# Pairing with a Chaperone's Edge: Lessons from a Minibinder

The target is the fimbrial biogenesis chaperone from *Serratia marcescens*, possibly a single domain of it.

Target sequence: MLITVQNKIKLFYRPKTLSRDEAIDAYKKIHFSLKGKTLEAKNPSPFYVSFYSVSIDGKEVKEVDMIAPQSTKKWLLPQEAHGKEIKWQAINDYGGVTRAISAPL

Starting binder sequence: GNKPLELARIVAEEIRARLEARGARVLRIEATRVGGYAEIRWIYRTSRKPPKIDPKRALVVPPELDDGSAEPLPSLANLLATLDQ

Computed backbone of the complex, before any changes:
Amino acid sequence: MLITVQNKIKLFYRPKTLSRDEAIDAYKKIHFSLKGKTLEAKNPSPFYVSFYSVSIDGKEVKEVDMIAPQSTKKWLLPQEAHGKEIKWQAINDYGGVTRAISAPL
Amino acid sequence: GNKPLELARIVAEEIRARLEARGARVLRIEATRVGGYAEIRWIYRTSRKPPKIDPKRALVVPPELDDGSAEPLPSLANLLATLDQ
Repeated sequence: MLITVQNKIKLFYRPKTLSRDEAIDAYKKIHFSLKGKTLEAKNPSPFYVSFYSVSIDGKEVKEVDMIAPQSTKKWLLPQEAHGKEIKWQAINDYGGVTRAISAPL
Repeated sequence: GNKPLELARIVAEEIRARLEARGARVLRIEATRVGGYAEIRWIYRTSRKPPKIDPKRALVVPPELDDGSAEPLPSLANLLATLDQ
């Protein structure tokens, strides 16, 4: 039986001077803030961070996809959010999922 | 530059080769630039059980890999191993 399959992946270009050990911890350095409907992330690291999951007080925020090196990115949420804790996981260099980390908002 | 796109095209051809080696018919494979990174999309027909590829998966490719001087990255090796299933 023949089936049709469609796939997509991202490809990030990383200078060799950047450490793989530092890449592992880059997702931990992201700083999130929330104002009304706007969720903001600051990525101080020199690495792309691709998010596997993001939740605010246990409720998934599906809009959060990725953030570029040394950048700030904003997402407009479908409704105003106010929460005390954000929790997230990233995609690591092996294509796997990192441990979840939490921070206050 | 366009280094992410250039490397994405090289990876795309490797994906095609591995799929075809396992009897798949590749209908389309595209590499496109998205800001500072690239995306690779492919469509194929097969009678084999397709490997599971997480759509959130990312490859990290250093600049030196395209000239043979860099060590292989685990993400690329893992993708290729998945395609060989």

Every structure and every effect on binding described here is computed by a structural model; the effects are plausible, but none has been verified by measurement.

## Strands 3 and 2 around the target's Leu11

The first mutant carries Val61 to Ile in strand 3 of the binder. In the parent, which here is the starting design, Val61 lies against the target's Leu11, and its backbone pairs with the backbones of the target's Phe12 and Arg14. The mutant ranks level with the parent, so the parent stays. Ile61 keeps all of these contacts, and nearby the binder's Pro63 now reaches the target's Arg14. Valine and isoleucine are both greasy and differ by a single carbon, which probably explains why so little changes.

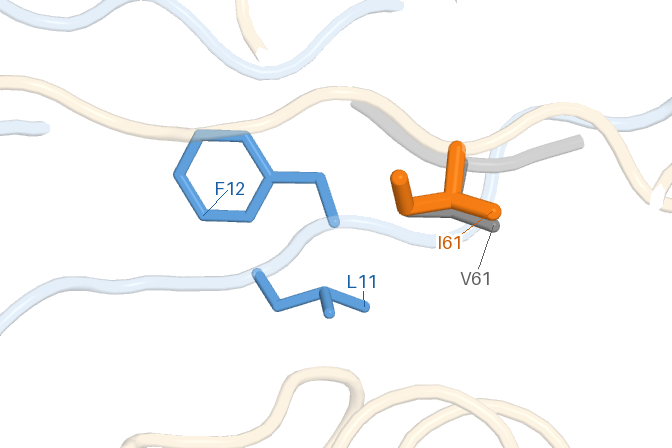
Val61 to Ile in the binder, with the old side chain in gray, the new one in orange, and the target's Leu11 and Phe12 in blue. Throughout, dashed lines are the polar contacts of just the one model drawn; a bond that most other predictions lack is treated as absent in the text.

The next mutation, Tyr37 to Arg, is in strand 2. The parent's Tyr37 sits among the target's Lys10, Phe12, Tyr48 and Met66. Predicted affinity is essentially unchanged, and the starting design remains the parent. Arg37 still touches Lys10, Phe12 and Met66 but leaves Tyr48. Arginine gives up the aromatic ring and brings a positive charge near Lys10, yet its long side chain can still cover most of the same surface, which may be why the cost is not visible.

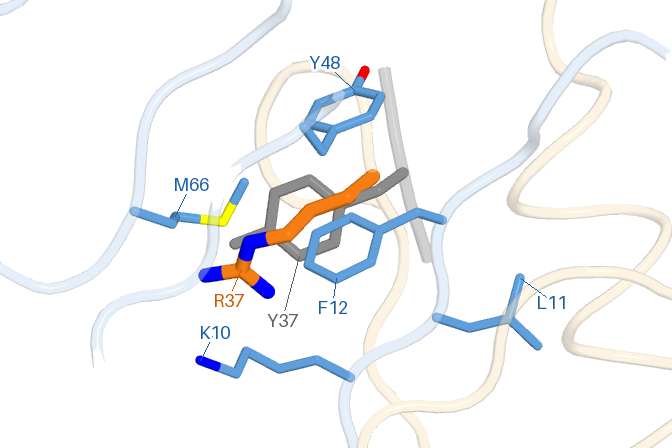
Tyr37 to Arg in the binder, shown with the target's Lys10, Leu11, Phe12, Tyr48 and Met66.

## Helix 1, the connecting loop and the strand edges

Two mutations come together in the next mutant: Lys3 to Val in helix 1, and Ile53 to Val in the loop after strand 2. Lys3 lies along the target's Tyr13, and Ile53 touches the target's Asn7. The pair is predicted to bind about as well as the parent, which is kept. Val3 now meets the target's Leu11 and Phe12 as well as Tyr13, while Val53 holds its place by Asn7. Elsewhere, the binder's Tyr37 loses the target's Tyr48. A greasy residue at position 3 plausibly suits these hydrophobic neighbors, but the paired result cannot show whether it helps.

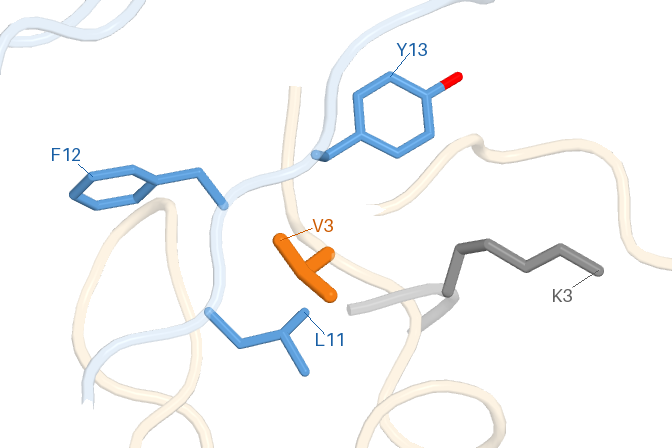
Lys3 to Val in the binder, with the old binder laid onto the new pose, beside the target's Leu11, Phe12 and Tyr13.

Another double mutant combines Arg45 to Ser in strand 2 with Pro62 to Phe in strand 3. Arg45 hydrogen-bonds to the target's Thr4 and lies against it. Pro62 makes only marginal contact with the target's Tyr13, Arg14 and Lys16. This mutant is predicted to bind far more tightly, and it becomes the new parent.

Ser45 keeps only faint contact with the target's Leu2, Ile3 and Thr4. Phe62, by contrast, covers the target's Leu11 and Tyr13, and its backbone now pairs with Phe12 and Arg14, a role that belonged to the binder's Val61. The binder's Arg57 also reaches the target's Ile91 and hydrogen-bonds to the backbone of Gly95, and Ala58 meets Ile9. One contact disappears, the hydrogen bond from the binder's Asn78 to the backbone of Tyr94. The likely reason for the gain is the large aromatic side chain meeting a hydrophobic patch, though the two mutations were never separated.

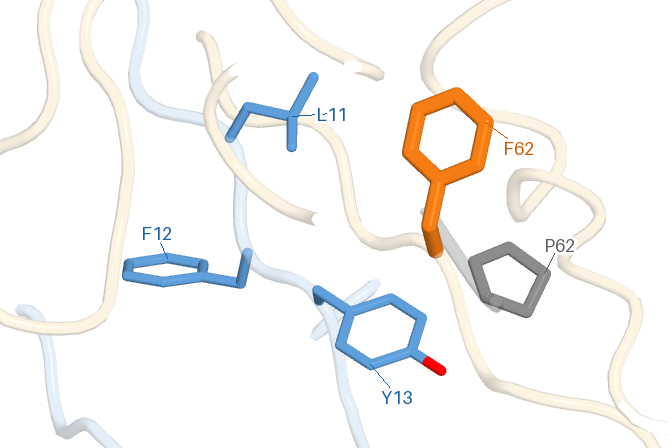
Pro62 to Phe in the binder, with the old binder laid onto the new pose, near the target's Leu11, Phe12 and Tyr13.

## The middle of the binding sheet

Back in strand 2, the next mutation is Ile40 to Leu. Ile40 lies against the target's Ile9 and pairs with it through the backbone. By the score the mutant is neither superior nor inferior, and the parent is unchanged. Leu40 preserves both contacts. The binder's Leu79 gains contact with Ile9, while its Arg41 loses contact with the target's Lys8. Leucine is as large and as greasy as isoleucine, so a neutral result is unsurprising.

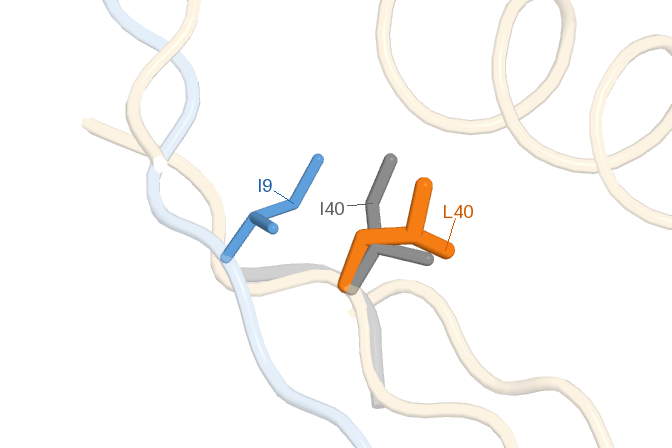
Ile40 to Leu in the binder, facing the target's Ile9.

Arg57 to Lys and Val60 to Leu are made together. In the parent, Arg57 touches the target's Tyr52, Ile91 and Val97 and hydrogen-bonds to the backbone of Gly95. Val60 covers Leu11 and pairs by its backbone with Lys10 and Phe12. Predicted binding holds steady, and the parent is retained.

Lys57 keeps Tyr52 and Ile91 but loses Val97 and the hydrogen bond. Leu60 keeps its pairing and adds Ile9 to Leu11. The binder's Lys56 forms a salt bridge with the target's Glu60, whereas the binder's Val11 and Ser75 lose contact with Leu11 and Tyr94. Gains and losses may offset one another here, but the data do not assign them to either mutation.

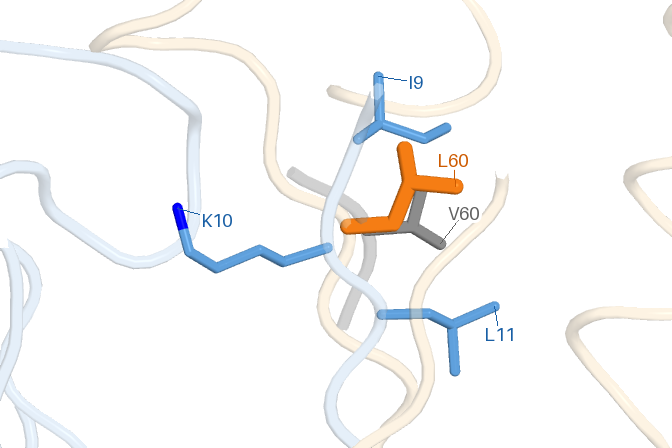
Val60 to Leu in the binder, beside the target's Ile9, Lys10 and Leu11.

## Around the target's Tyr13, and out to helix 2

The next mutant joins Pro55 to Phe, in the loop, with Ala70 to Gly, in strand 4. Pro55 is at the fringe of the target's Lys8 and Lys10; Ala70 rests against Tyr13. The mutant ranks alongside the parent, which carries on. Phe55 stays at the fringe, and Gly70, lacking a side chain, has only slight contact with Tyr13. The binder's Glu64 loses a hydrogen bond to Tyr13, while the backbone of its Gly68 gains one. That exchange may help keep the balance.

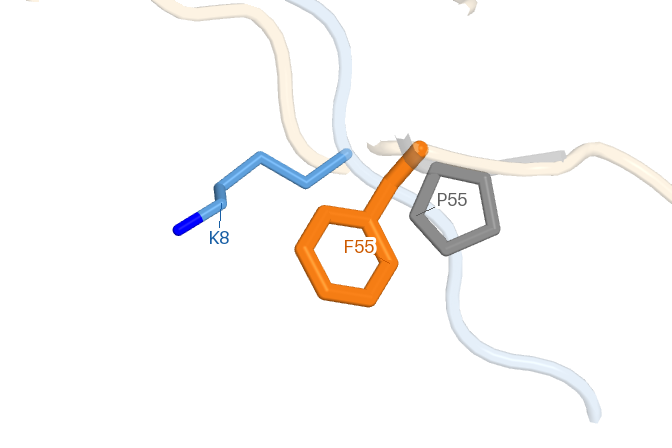
Pro55 to Phe in the binder, near the target's Lys8.

Ala70 to Gln tests the same strand 4 position alone, starting from alanine's contact with the target's Tyr13. There is no meaningful shift in predicted affinity, and the parent stands. Gln70 still lies against Tyr13, though the binder's Ala58 loses its backbone pairing with Lys10. The longer, polar side chain seems tolerated here, and it finds no new partner on the target.

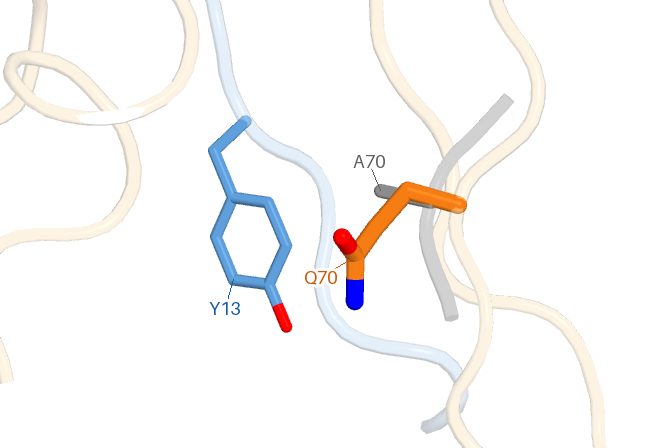
Ala70 to Gln in the binder, beside the target's Tyr13.

In helix 2, Thr82 to Ile changes a residue with no steady contact with the target. Its predicted binding matches the parent's, and the parent is kept. Ile82 makes no steady contact either, although the binder's Leu79 now meets the target's Ile9. A residue this far from the target probably has little direct influence on binding.

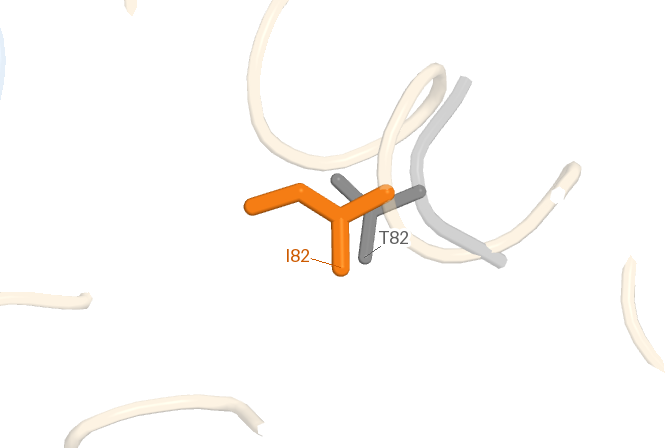
Thr82 to Ile in the binder, where no target residue is close enough to be drawn.

## Arg57 and its neighbors

Arg57 to Gln is made on its own. The parent's arginine touches the target's Tyr52, Ile91 and Val97 and hydrogen-bonds to the backbone of Gly95. The mutant places level with the parent, so nothing is carried forward. Gln57 retains Tyr52 and the hydrogen bond but gives up Ile91 and Val97. Glutamine is shorter and uncharged, yet still polar, which may be enough at this spot.

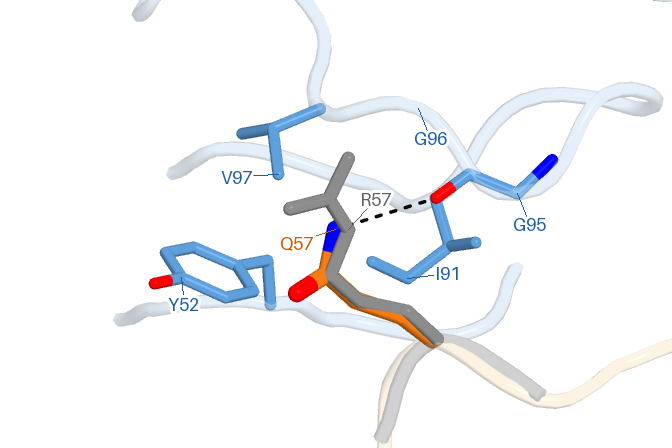
Arg57 to Gln in the binder, among the target's Tyr52, Ile91, Gly95, Gly96 and Val97.

A further double mutant has Pro4 to Trp in helix 1 and Tyr44 to Val in strand 2. Pro4 rests against the target's Tyr13, and Tyr44 lies against Val5 while pairing with its backbone. The mutant is predicted to bind more weakly, and the parent survives. Both new residues keep the contacts of the old ones. Around them, the binder's Leu7 and Val60 lose the target's Leu11, while Leu79 gains Ile9. Valine offers less surface than tyrosine, which may contribute, but the contacts do not settle which mutation is responsible.

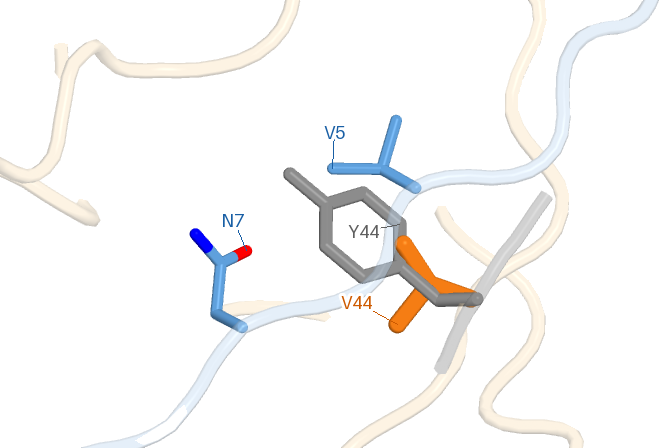
Tyr44 to Val in the binder, near the target's Val5 and Asn7.

Leu59 to Tyr follows, in strand 3. Leu59 is in contact with the target's Lys10, Phe12 and Ile91. Predicted affinity falls, and the parent remains in place. Tyr59 keeps all three neighbors and even adds hydrogen bonds to the backbones of Ile91 and Asn92. Meanwhile, the binder's Ala58 loses Ile9 and its Val60 loses Leu11. The bulkier, more polar side chain may disturb this greasy neighborhood, but the contacts alone do not explain the drop.

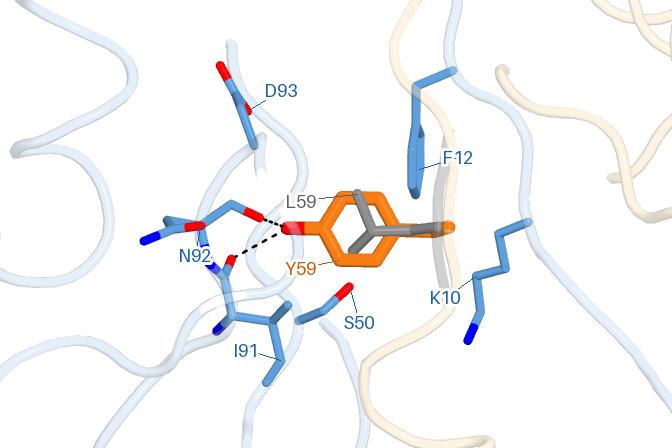
Leu59 to Tyr in the binder, with the target's Lys10, Phe12, Ser50, Ile91, Asn92 and Asp93.

Next come Leu27 to Phe in strand 1 and Arg57 to Trp in the loop. Leu27 only grazes the target's Thr4; Arg57 has the contacts already described. This mutant ranks lower than the parent and is set aside. Phe27 has no steady contact with the target. Trp57 keeps Tyr52 and Ile91 but loses Val97 and the hydrogen bond to Gly95, and the binder's Thr46 and Pro50 both lose Ile3. Tryptophan is bulky and uncharged, perhaps a poor match where arginine sat, but Phe27 may share the blame.

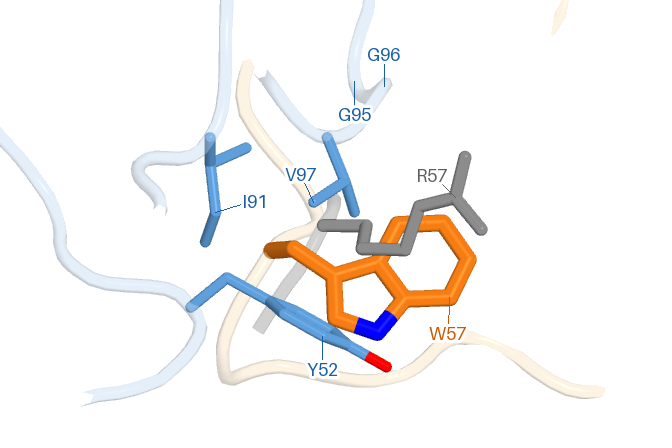
Arg57 to Trp in the binder, among the target's Tyr52, Ile91, Gly95, Gly96 and Val97.

## Strands 2 and 3 at positions 40, 62 and 63

Position 40 returns with Ile40 to Val. As before, the parent's Ile40 lies against the target's Ile9 and pairs with its backbone. The mutant is predicted to strengthen binding and becomes the new parent. Val40 makes the same contacts as isoleucine. The binder's Trp42 gains Lys8 and its Leu79 gains Ile9, while Val60 loses Leu11. Valine is smaller than isoleucine or leucine, so it may simply fit better against Ile9, although the contact list does not prove it.

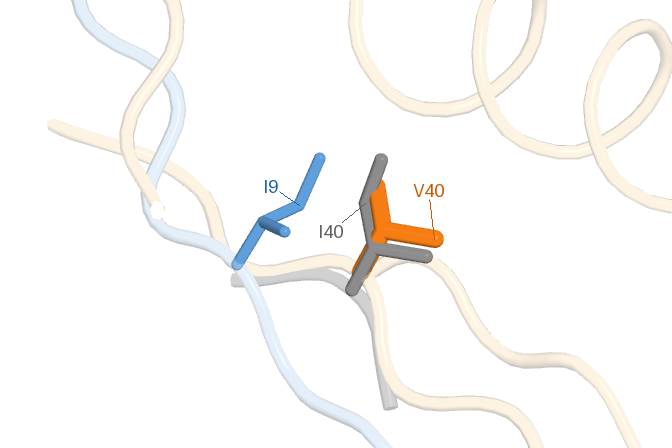
Ile40 to Val in the binder, facing the target's Ile9.

Pro63 to Arg is a strand 3 mutation. In the current parent, Pro63 has only light contact with the target's Arg14 and Arg20. The mutant is superior by the score and takes over as parent.

Arg63 itself makes only light contact with Tyr13 and Arg14. Around it, the binder's Lys56 forms a salt bridge with the target's Glu60, Val60 regains Leu11, and Val61 meets Phe12. Against that, the backbone of the binder's Gly36 loses a hydrogen bond to Tyr48, and Leu59 and Val61 both leave Asp93. A positive charge near Arg14 is not an obvious advantage, so any benefit may come from removing proline, which generally suits strands poorly.

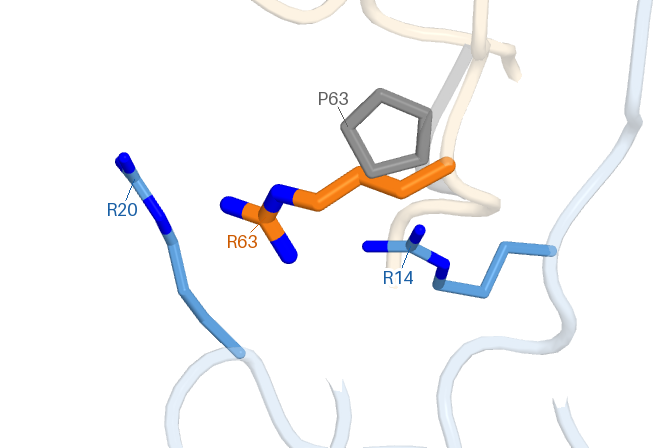
Pro63 to Arg in the binder, near the target's Arg14 and Arg20.

The mutation Phe62 to Tyr revisits the neighboring position. Phe62 covers the target's Leu11 and pairs by its backbone with Phe12 and Arg14. Predicted binding barely moves, and the parent is kept. Tyr62 reproduces every one of these contacts. The aromatic ring is retained, while the added hydroxyl finds no new partner on the target, which fits a neutral result.

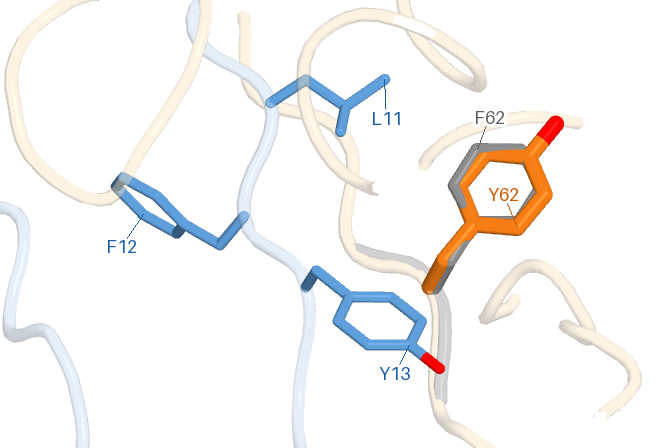
Phe62 to Tyr in the binder, beside the target's Leu11, Phe12 and Tyr13.

## The best design and what the target wants

The best design by prediction carries Arg45 to Ser, Pro62 to Phe, Ile40 to Val and Pro63 to Arg. It ranks far above the starting design.

Best binder sequence: GNKPLELARIVAEEIRARLEARGARVLRIEATRVGGYAEVRWIYSTSRKPPKIDPKRALVVFRELDDGSAEPLPSLANLLATLDQ

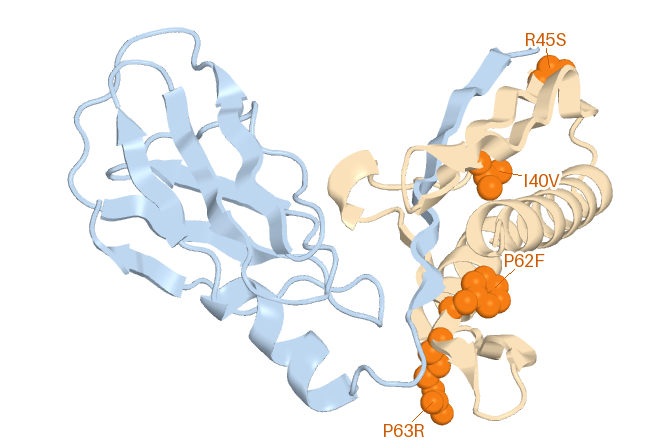
The whole final complex, with the target in pale blue, the binder in pale orange, and the side chains that differ from the start as orange spheres.

The predictions favor a binder that sandwiches the target's strand from Ile3 to Arg14 between two strands of its own. Strand 2 pairs with it through Ala38, Val40, Trp42, Tyr44 and Thr46, and strand 3 through Ala58, Val60 and Phe62. Between these backbone contacts, the target's Ile9, Leu11 and Phe12 call for greasy side chains.

At position 40, a compact valine is favored over isoleucine, with leucine no better than isoleucine. At position 62, an aromatic residue is favored: phenylalanine arrived with the largest gain, though alongside Ser45, and tyrosine does equally well. At position 63, arginine is favored over proline, for reasons the contacts leave open. Position 59 prefers leucine to tyrosine, even though tyrosine adds hydrogen bonds.

At the rim, polar and charged residues have their place. Arg57 tolerates glutamine, and also lysine when paired with Leu60; tryptophan there is best avoided, with the caution that it was tested only alongside Phe27. Lys56 suits the target's Glu60, and Glu64 suits Lys16, but neither position was varied. Ser75 and Asn78, also unvaried, anchor helix 2 to Asp93 and Tyr94.

Position 70 is permissive, and so, it appears, is position 82, which lies away from the target. The combination of Trp4 and Val44 is one to avoid, without knowing which half does the harm. The broader lesson is that a longer contact list does not guarantee a better prediction: side chains must also suit the size and greasiness of the surface they meet.